Nanobody design against a bacterial antibiotic biosynthesis monooxygenase

Target sequence: MYAMTGKLYAKPGKRDQFIQVLLQAAEMVSELPECHMYLVTKDISNEDTISVIEIWDTKEAHDASLKIDEIREIIRGAMPLMGDPPKSVEMEVIGGYGLNL

Starting nanobody, numbered sequentially along the chain rather than by an antibody scheme: QVQLVESGGGLVQAGGSLRLSCAASGSTSRISVTGWYRQAPGKERELVAAISTDGGPLYYADSVKGRFTISRDNAKNTVYLQMNSLKPEDTAVYYCAAWRWDGRPAYWGQGTQVTVSS

Co-folded model of the target and the binder:
Amino acid sequence: MYAMTGKLYAKPGKRDQFIQVLLQAAEMVSELPECHMYLVTKDISNEDTISVIEIWDTKEAHDASLKIDEIREIIRGAMPLMGDPPKSVEMEVIGGYGLNL
Amino acid sequence: QVQLVESGGGLVQAGGSLRLSCAASGSTSRISVTGWYRQAPGKERELVAAISTDGGPLYYADSVKGRFTISRDNAKNTVYLQMNSLKPEDTAVYYCAAWRWDGRPAYWGQGTQVTVSS
């Protein structure tokens, strides 16, 4: 399985609004059988940083989700709330607890 | 990989105009958003304007609405920032950044200085 983490940077004071937009994206991807995890988290040490933790069947499934019109509209709605561009790390799932592999 | 090259900065009197260009080369097919950021001395970097590769302008900062226009020439893989009615407060290094919808790290240009004299 394909895993990624994305760091998203909000403008000062806008993190909670940005999180609400990302939770809309999480709700939409919950309908996709290829998506196994989509978590929206607050950075404890940096009040402007959000991390999203994602697990998908494949990288191609993740990439295809970004072309869904509703996902693209959610991203467009986030632009006024965003600081610097996002950063991500891609990973391969090897094993562990919490998912049915 | 993507390389971004900014041009068009310089010194201009208040009330004047400049047009910045951000030319992209390399593996540009997945770039979804291009944005112009600026950073004045002693200030945090701010997003000024952003444009979608296939959907037109996405965002303007309140401080530049009605004065700045972002546009794209797809044939040249170039994004422009037309800056009209320039103010001393617009003095900054302007950076173009490009990123993909998949959240991978952004590509950044070297920056171009814009100086607006009173």

All structures and binding effects here were computed, and only experiments could confirm them.

Round 1 tried W101Y in the binder's CDR3, and it ranked about level with the starting design. Trp101 had rested against Leu66 and Ile75 on the target's helices, while the smaller tyrosine reached only Leu66. Either aromatic ring seemed adequate for this hydrophobic patch, and the start remained the running best.

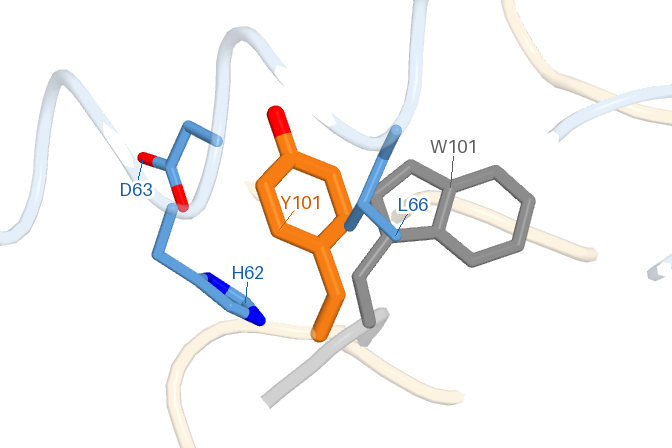
W101Y near target His62, Asp63 and Leu66, with the old binder laid onto the new pose, the old side chain gray, the new one orange and the target's residues blue. In every panel, a dashed line is a polar contact in that particular model; the text follows the consensus of the predictions, so the two can differ.

In round 2, L58F+W99M scored far below the running best. The binder's Leu58, in CDR2, had lain against target Arg76, and its Trp99, in CDR3, had covered Met82, Pro85 and Pro86 in a target loop. The variant could not be docked with confidence. Losing a broad ring over prolines was a plausible cause, but the two swaps could not be separated, and both were dropped.

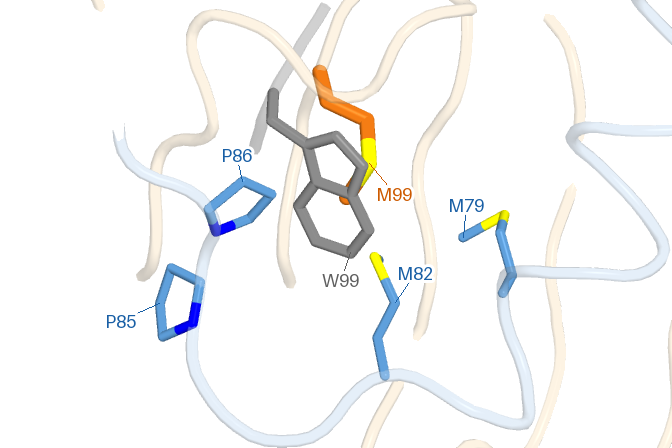
W99M with target Met79, Met82, Pro85 and Pro86.

Round 3 combined V33I+L58F and gave a predicted loss. Val33 in the binder's CDR1 had only grazed target Met79, near where binder Leu58 met Arg76. Both swaps added bulk facing this helix, but no reliable pose emerged to show crowding. L58F was common to this loss and the previous one, which made it a suspect without proving it responsible.

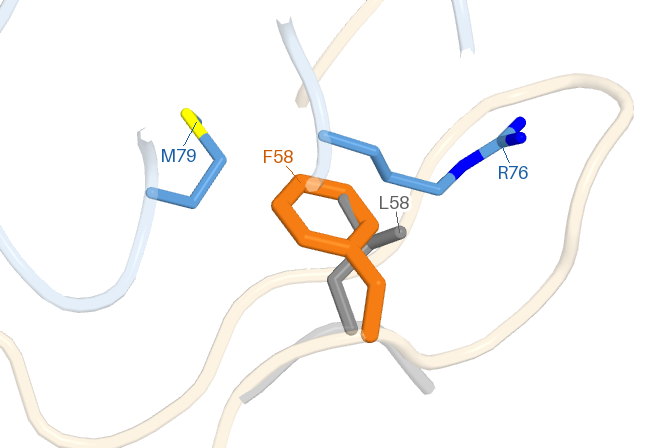
L58F beside target Arg76 and Met79.

G55Q+D102R, in round 4, was predicted to be severely damaging. Gly55 in the binder's CDR2 had just brushed target Arg76, and Asp102 in CDR3 had sat against His62, close to the similarly charged Asp63. Reversing the charge might have looked helpful, yet the complex became too uncertain to interpret. The long arginine may not have fitted, or the loop may have needed glycine's flexibility.

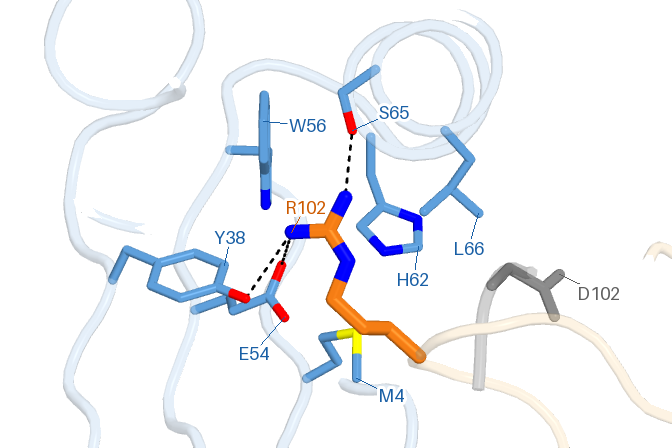
D102R among target residues including Met4, Glu54, Trp56, His62 and Leu66.

Round 5 tested S52T in CDR2, with essentially no change in rank. Neither serine nor threonine made a lasting contact with the target, so the extra methyl group apparently had nothing to add. Serine was retained.

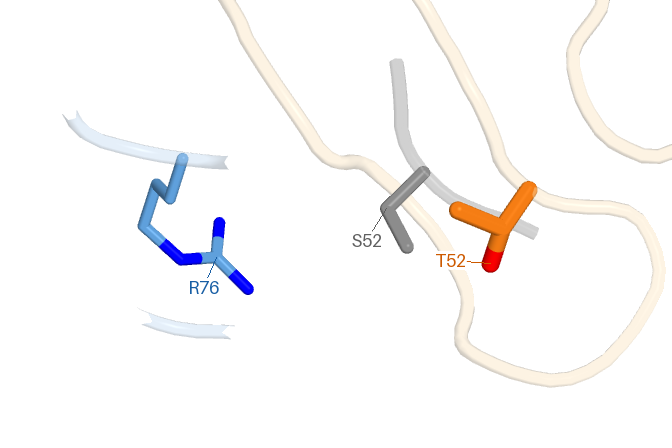
S52T with target Arg76.

For round 6, the CDR3 pair G103E+A106P was predicted to be tolerated. Binder Gly103 had skimmed the target from Pro86 to Ser88, and glutamate there made a backbone hydrogen bond to Ser88. Proline at 106 kept alanine's contact with target Pro85 and added Lys87, while binder Trp101 picked up Met79 and Met82. The added contacts brought no clear advantage, and the pair was set aside.

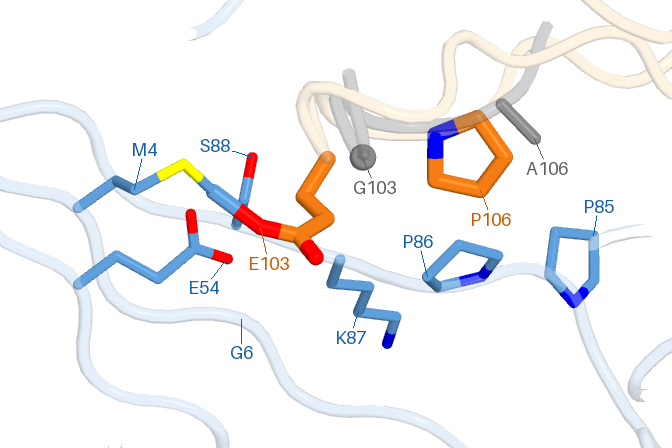
G103E+A106P with target residues including Pro85, Pro86, Lys87 and Ser88.

Round 7 made the single CDR2 swap Y59Q, which produced a large predicted loss. The binder's Tyr59 had hydrogen-bonded to target Lys11 while lying against Met79 and Pro80. With glutamine, no dependable binding pose was found. Glutamine can form hydrogen bonds but lacks tyrosine's reach and flat face, so the site probably needed more than a polar group.

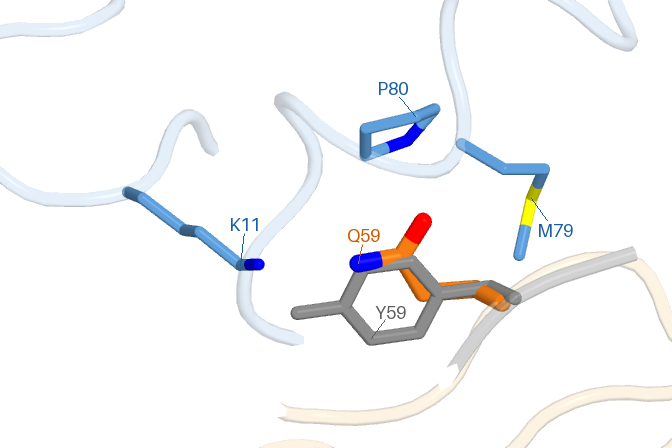
Y59Q with target Lys11, Met79 and Pro80.

In round 8, G103S+R104W scored about the same as the running best. The binder's Arg104 had formed a salt bridge with target Glu90 but also lay near the positive Lys59. Both new CDR3 residues made backbone hydrogen bonds to target Ser88. The bridge could evidently be given up, perhaps because a repulsion went with it, but neither swap was kept.

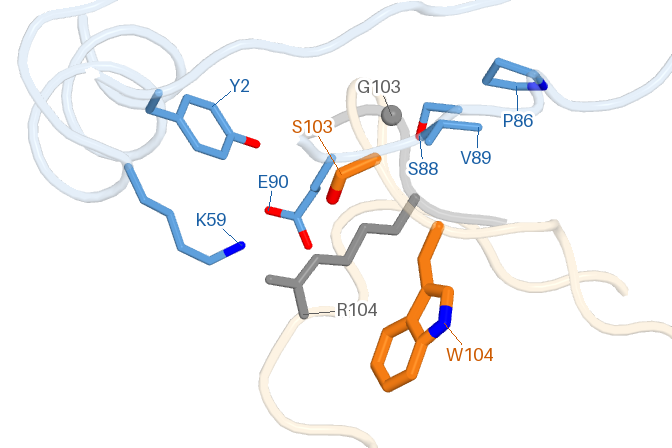
G103S+R104W with target residues including Lys59, Pro86, Ser88 and Glu90.

Round 9 tried R104V+P105Y in CDR3, and it ranked higher. Valine nestled against target Glu90 in place of the salt bridge, leaving no positive charge at 104 to face Lys59. Tyr105 lightly touched Glu90, where proline had made no stable contact, and binder Ala106 slipped off Pro85. A compact side chain beside the target's strand may have helped, as may freeing the backbone from proline. The pair became the running best.

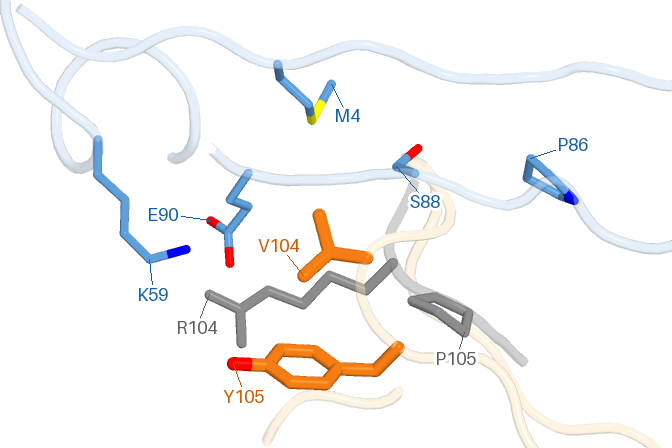
R104V+P105Y with target Met4, Lys59, Pro86, Ser88 and Glu90.

S32D+T34V, in the binder's CDR1, brought a predicted gain in round 10. Neither position held a steady contact with the target before or after, so the contacts did not explain the result. An indirect effect on loop shape or overall charge was possible. Both swaps were carried forward.

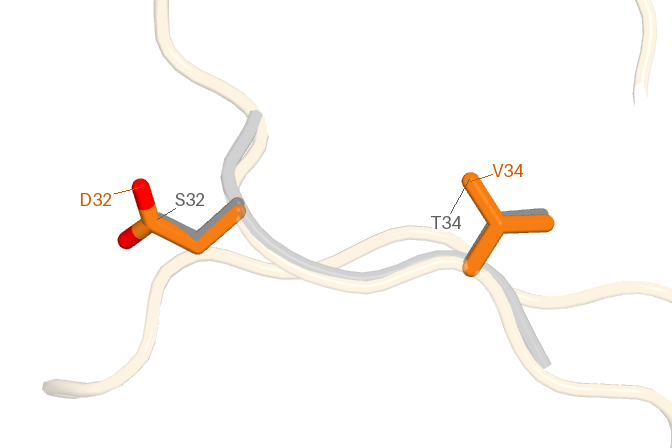
S32D+T34V, with no target residue close enough to be drawn.

Round 11 introduced Y59M+D102M and ranked far lower. Methionine at binder position 59 still lay on target Met79 and Pro80 but could not hydrogen-bond to Lys11. Binder Asp102 by now touched Met4, His62 and Leu66 and made a backbone hydrogen bond to Ser88. Its replacement kept these except for Leu66, and removed the charge near Asp63. Elsewhere, binder Arg100 lost a salt bridge to Asp63 and Val104 left Met4 and Glu90. New contacts at 58, 103 and 106 apparently did not compensate, and the pair was discarded.

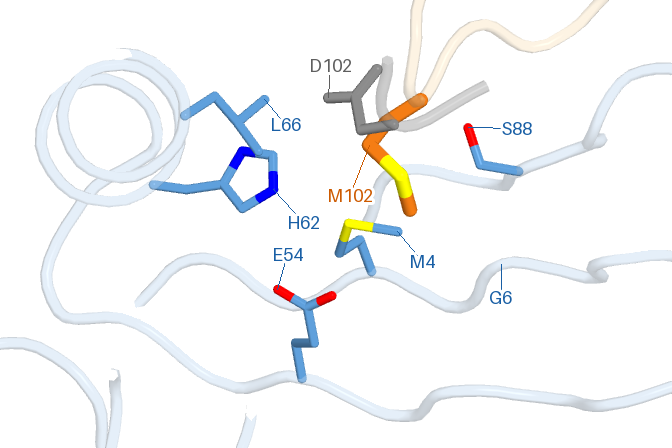
D102M with target residues including Met4, His62, Leu66 and Ser88.

In round 12, W101Y+A106T was predicted to be advantageous. Where binder Trp101 had touched only target Ile75, tyrosine lay along Arg72, Ile75 and Arg76 and hydrogen-bonded to Arg76. Thr106 turned alanine's glancing contact into packing on Pro85 and a hydrogen bond to the Pro86 backbone, and binder Val33 settled against Met79. Each new side chain thus offered both nonpolar surface and a hydroxyl. W101Y had been neutral in round 1, so the gain could have come from A106T, the changed background or the combination. Both joined the running best.

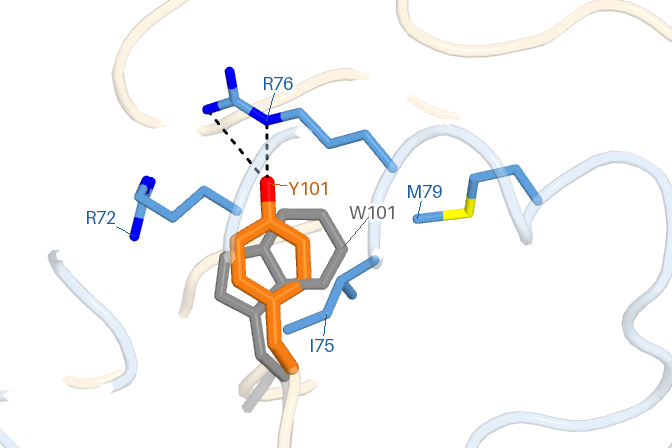
W101Y with target Arg72, Ile75, Arg76 and Met79.

Round 13 tested R100S in CDR3, which scored above the running best. The binder's Arg100 had paired with target Asp63 while sitting near Lys59. Serine merely grazed Pro86, and binder Tyr101 lost its contact with Arg72. Shedding a bulky positive residue near Lys59 may have been worth more than the salt bridge. The swap was adopted.

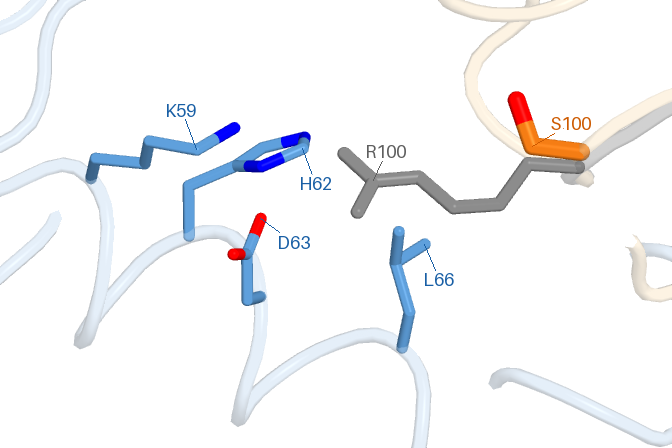
R100S with target Lys59, His62, Asp63 and Leu66.

V104Y ranked lower in round 14. Tyrosine kept valine's contact with target Glu90 and added a backbone hydrogen bond to Ser88, but target Arg76 lost both its salt bridge with binder Asp54 and its hydrogen bond with Tyr101. The ring may have shifted the binder at the expense of the helix contacts. Size alone was an incomplete explanation, since tryptophan had been tolerated here in an earlier background. Valine stayed.

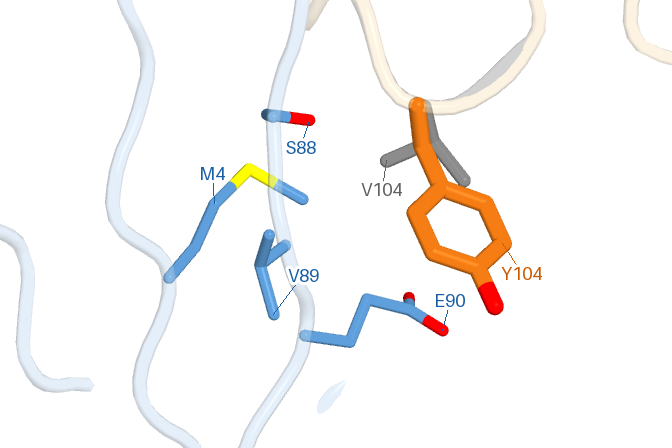
V104Y with target Met4, Ser88, Val89 and Glu90.

Round 15 paired Y59K+Y101V, for a large predicted loss. Lysine at binder position 59 retained contact with target Met79 and Pro80 but not the hydrogen bond to Lys11, itself positively charged. Val101 touched Leu66 and Ile75 and no longer engaged Arg76. The binder's Asp54 also parted from Arg76, Val33 from Met79 and Trp99 from Met82. Removing both tyrosines seemed to loosen the interface broadly, though the share of each was unknown.

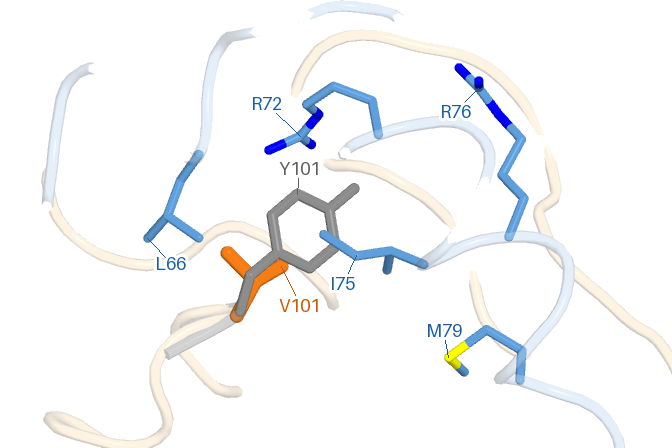
Y101V with target Leu66, Arg72, Ile75, Arg76 and Met79.

In round 16, L58W left the ranking about where it was. Tryptophan in CDR2 lay against target Arg76 and Met79 as leucine had, while the bonds from binder Asp54 and Tyr101 to Arg76 disappeared. The larger surface may have offset them. In this background position 58 could hold an aromatic ring, so bulk alone was a doubtful explanation for the L58F rounds. Leucine was retained.

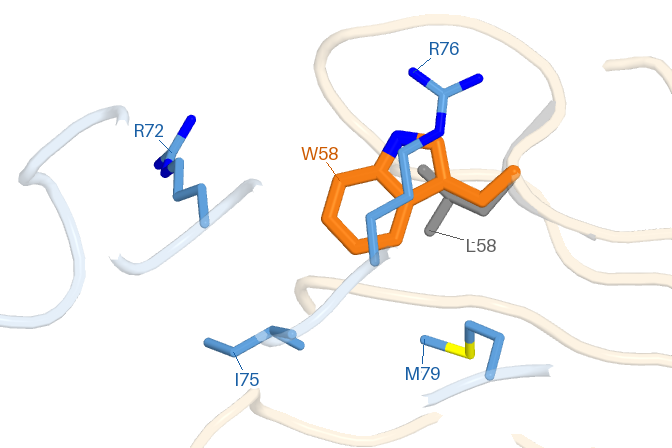
L58W with target Arg72, Ile75, Arg76 and Met79.

S100V, in round 17, scored far below the running best. Serine's light touch on target Pro86 was gone, and valine made no persistent contact. The binder's Asp54, Leu58 and Tyr101 all lost interactions with target Arg76. A hydrophobic, beta-branched residue may have altered the shape of CDR3, although the local contacts did not account for so large a drop.

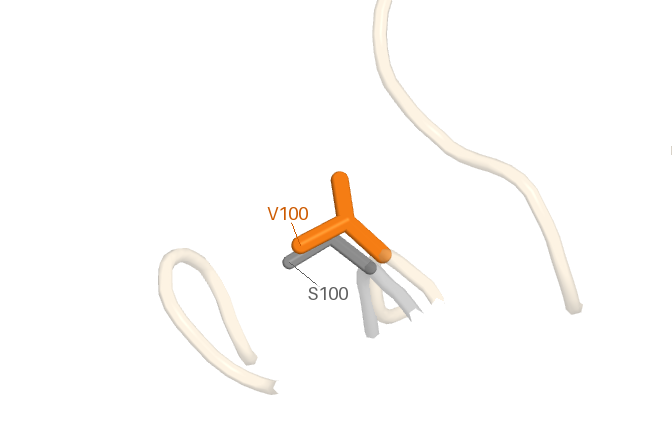
S100V, with no target residue near enough to be drawn.

Round 18 tried Y59W+D102T, which was predicted to be damaging. Tryptophan at binder position 59 covered target Met79 and Pro80 but did not bond to Lys11. Thr102 preserved aspartate's contacts with Met4, His62 and Ser88 but lost Leu66, and binder Asp54, Leu58 and Tyr101 again lost interactions with Arg76. Keeping a ring at 59 and removing the charge near Asp63 were together not enough, and the running best stood.

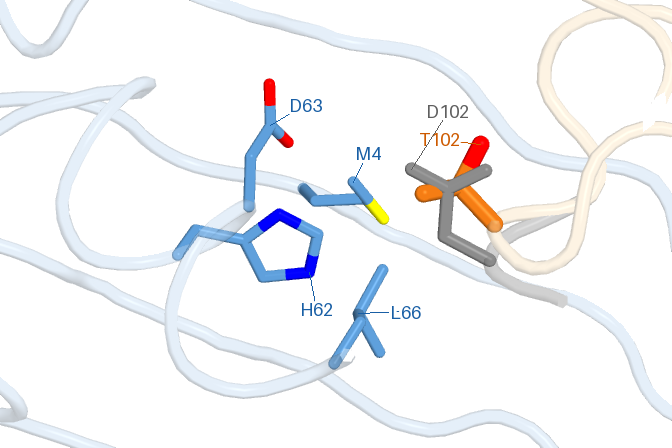
D102T with target Met4, His62, Asp63 and Leu66.

In round 19, G103Y+T106R ranked far lower. Binder Gly103 had made a backbone-to-backbone hydrogen bond with target Ser88, and tyrosine kept a bond there while leaning on Pro86. Arg106 hydrogen-bonded to the backbone of Pro85 and Pro86 and lay against Pro85 and Lys87, bringing its positive charge close to that lysine. Meanwhile binder Trp99 lost Pro86, Asp102 lost Met4 and Asp54 lost Arg76. Crowding and repulsion were both plausible, and neither swap was kept.

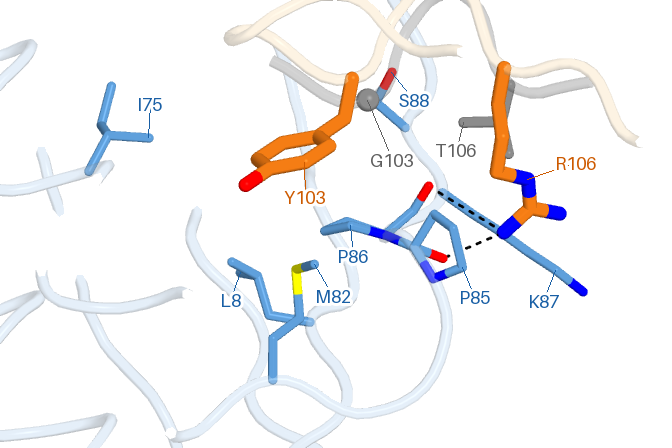
G103Y+T106R with target residues including Met82, Pro85, Pro86, Lys87 and Ser88.

The best design overall was the one from round 13, carrying S32D+T34V+R100S+W101Y+R104V+P105Y+A106T. It ranked far above the start, and its interface was predicted with confidence.

Final sequence: QVQLVESGGGLVQAGGSLRLSCAASGSTSRIDVVGWYRQAPGKERELVAAISTDGGPLYYADSVKGRFTISRDNAKNTVYLQMNSLKPEDTAVYYCAAWSYDGVYTYWGQGTQVTVSS

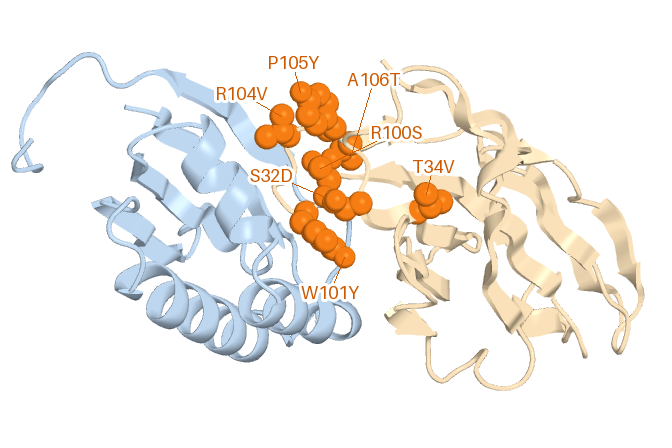
The whole final complex, with the target pale blue, the binder pale orange and the side chains that differ from the start as orange spheres.

Taken together, the predictions favored a binder that gripped the target's helix from Arg72 to Pro80 along with the loop and strand that follow it. On the helix, binder Asp54 supplied a negative charge for Arg72 and Arg76, Tyr101 offered a ring and a hydrogen bond at Ile75 and Arg76, and Val33 and Leu58 gave nonpolar cover to Met79. Tyrosine was preferred at binder position 59, where it both lay on Met79 and Pro80 and bonded to Lys11. Every variant that replaced it ranked lower, though only Y59Q was tested alone.

On the target's loop, the favored design placed binder Trp99 over Met82, Pro85 and Pro86, with the small hydroxyl-bearing Thr106 alongside. Framework residues, never varied, also took part: Tyr37 bonded to the Gly83 backbone, Arg45 paired with Asp84 and Trp108 rested on Pro85. At the strand, binder Asp102 and Gly103 made backbone hydrogen bonds to Ser88, with Asp102 also fitting against Met4, His62 and Leu66, and the compact Val104 met Glu90.

The predictions favored small, polar serine at binder position 100 over arginine or valine, and valine over tyrosine at 104. They argued against CDR3 arginines near target Lys59 or Lys87, even where a salt bridge or hydrogen bond was on offer, although most of that evidence came from paired swaps. Extra local contacts were no guarantee of a predicted gain, and the bonds to target Arg76 were often what a lower-ranked variant had given up.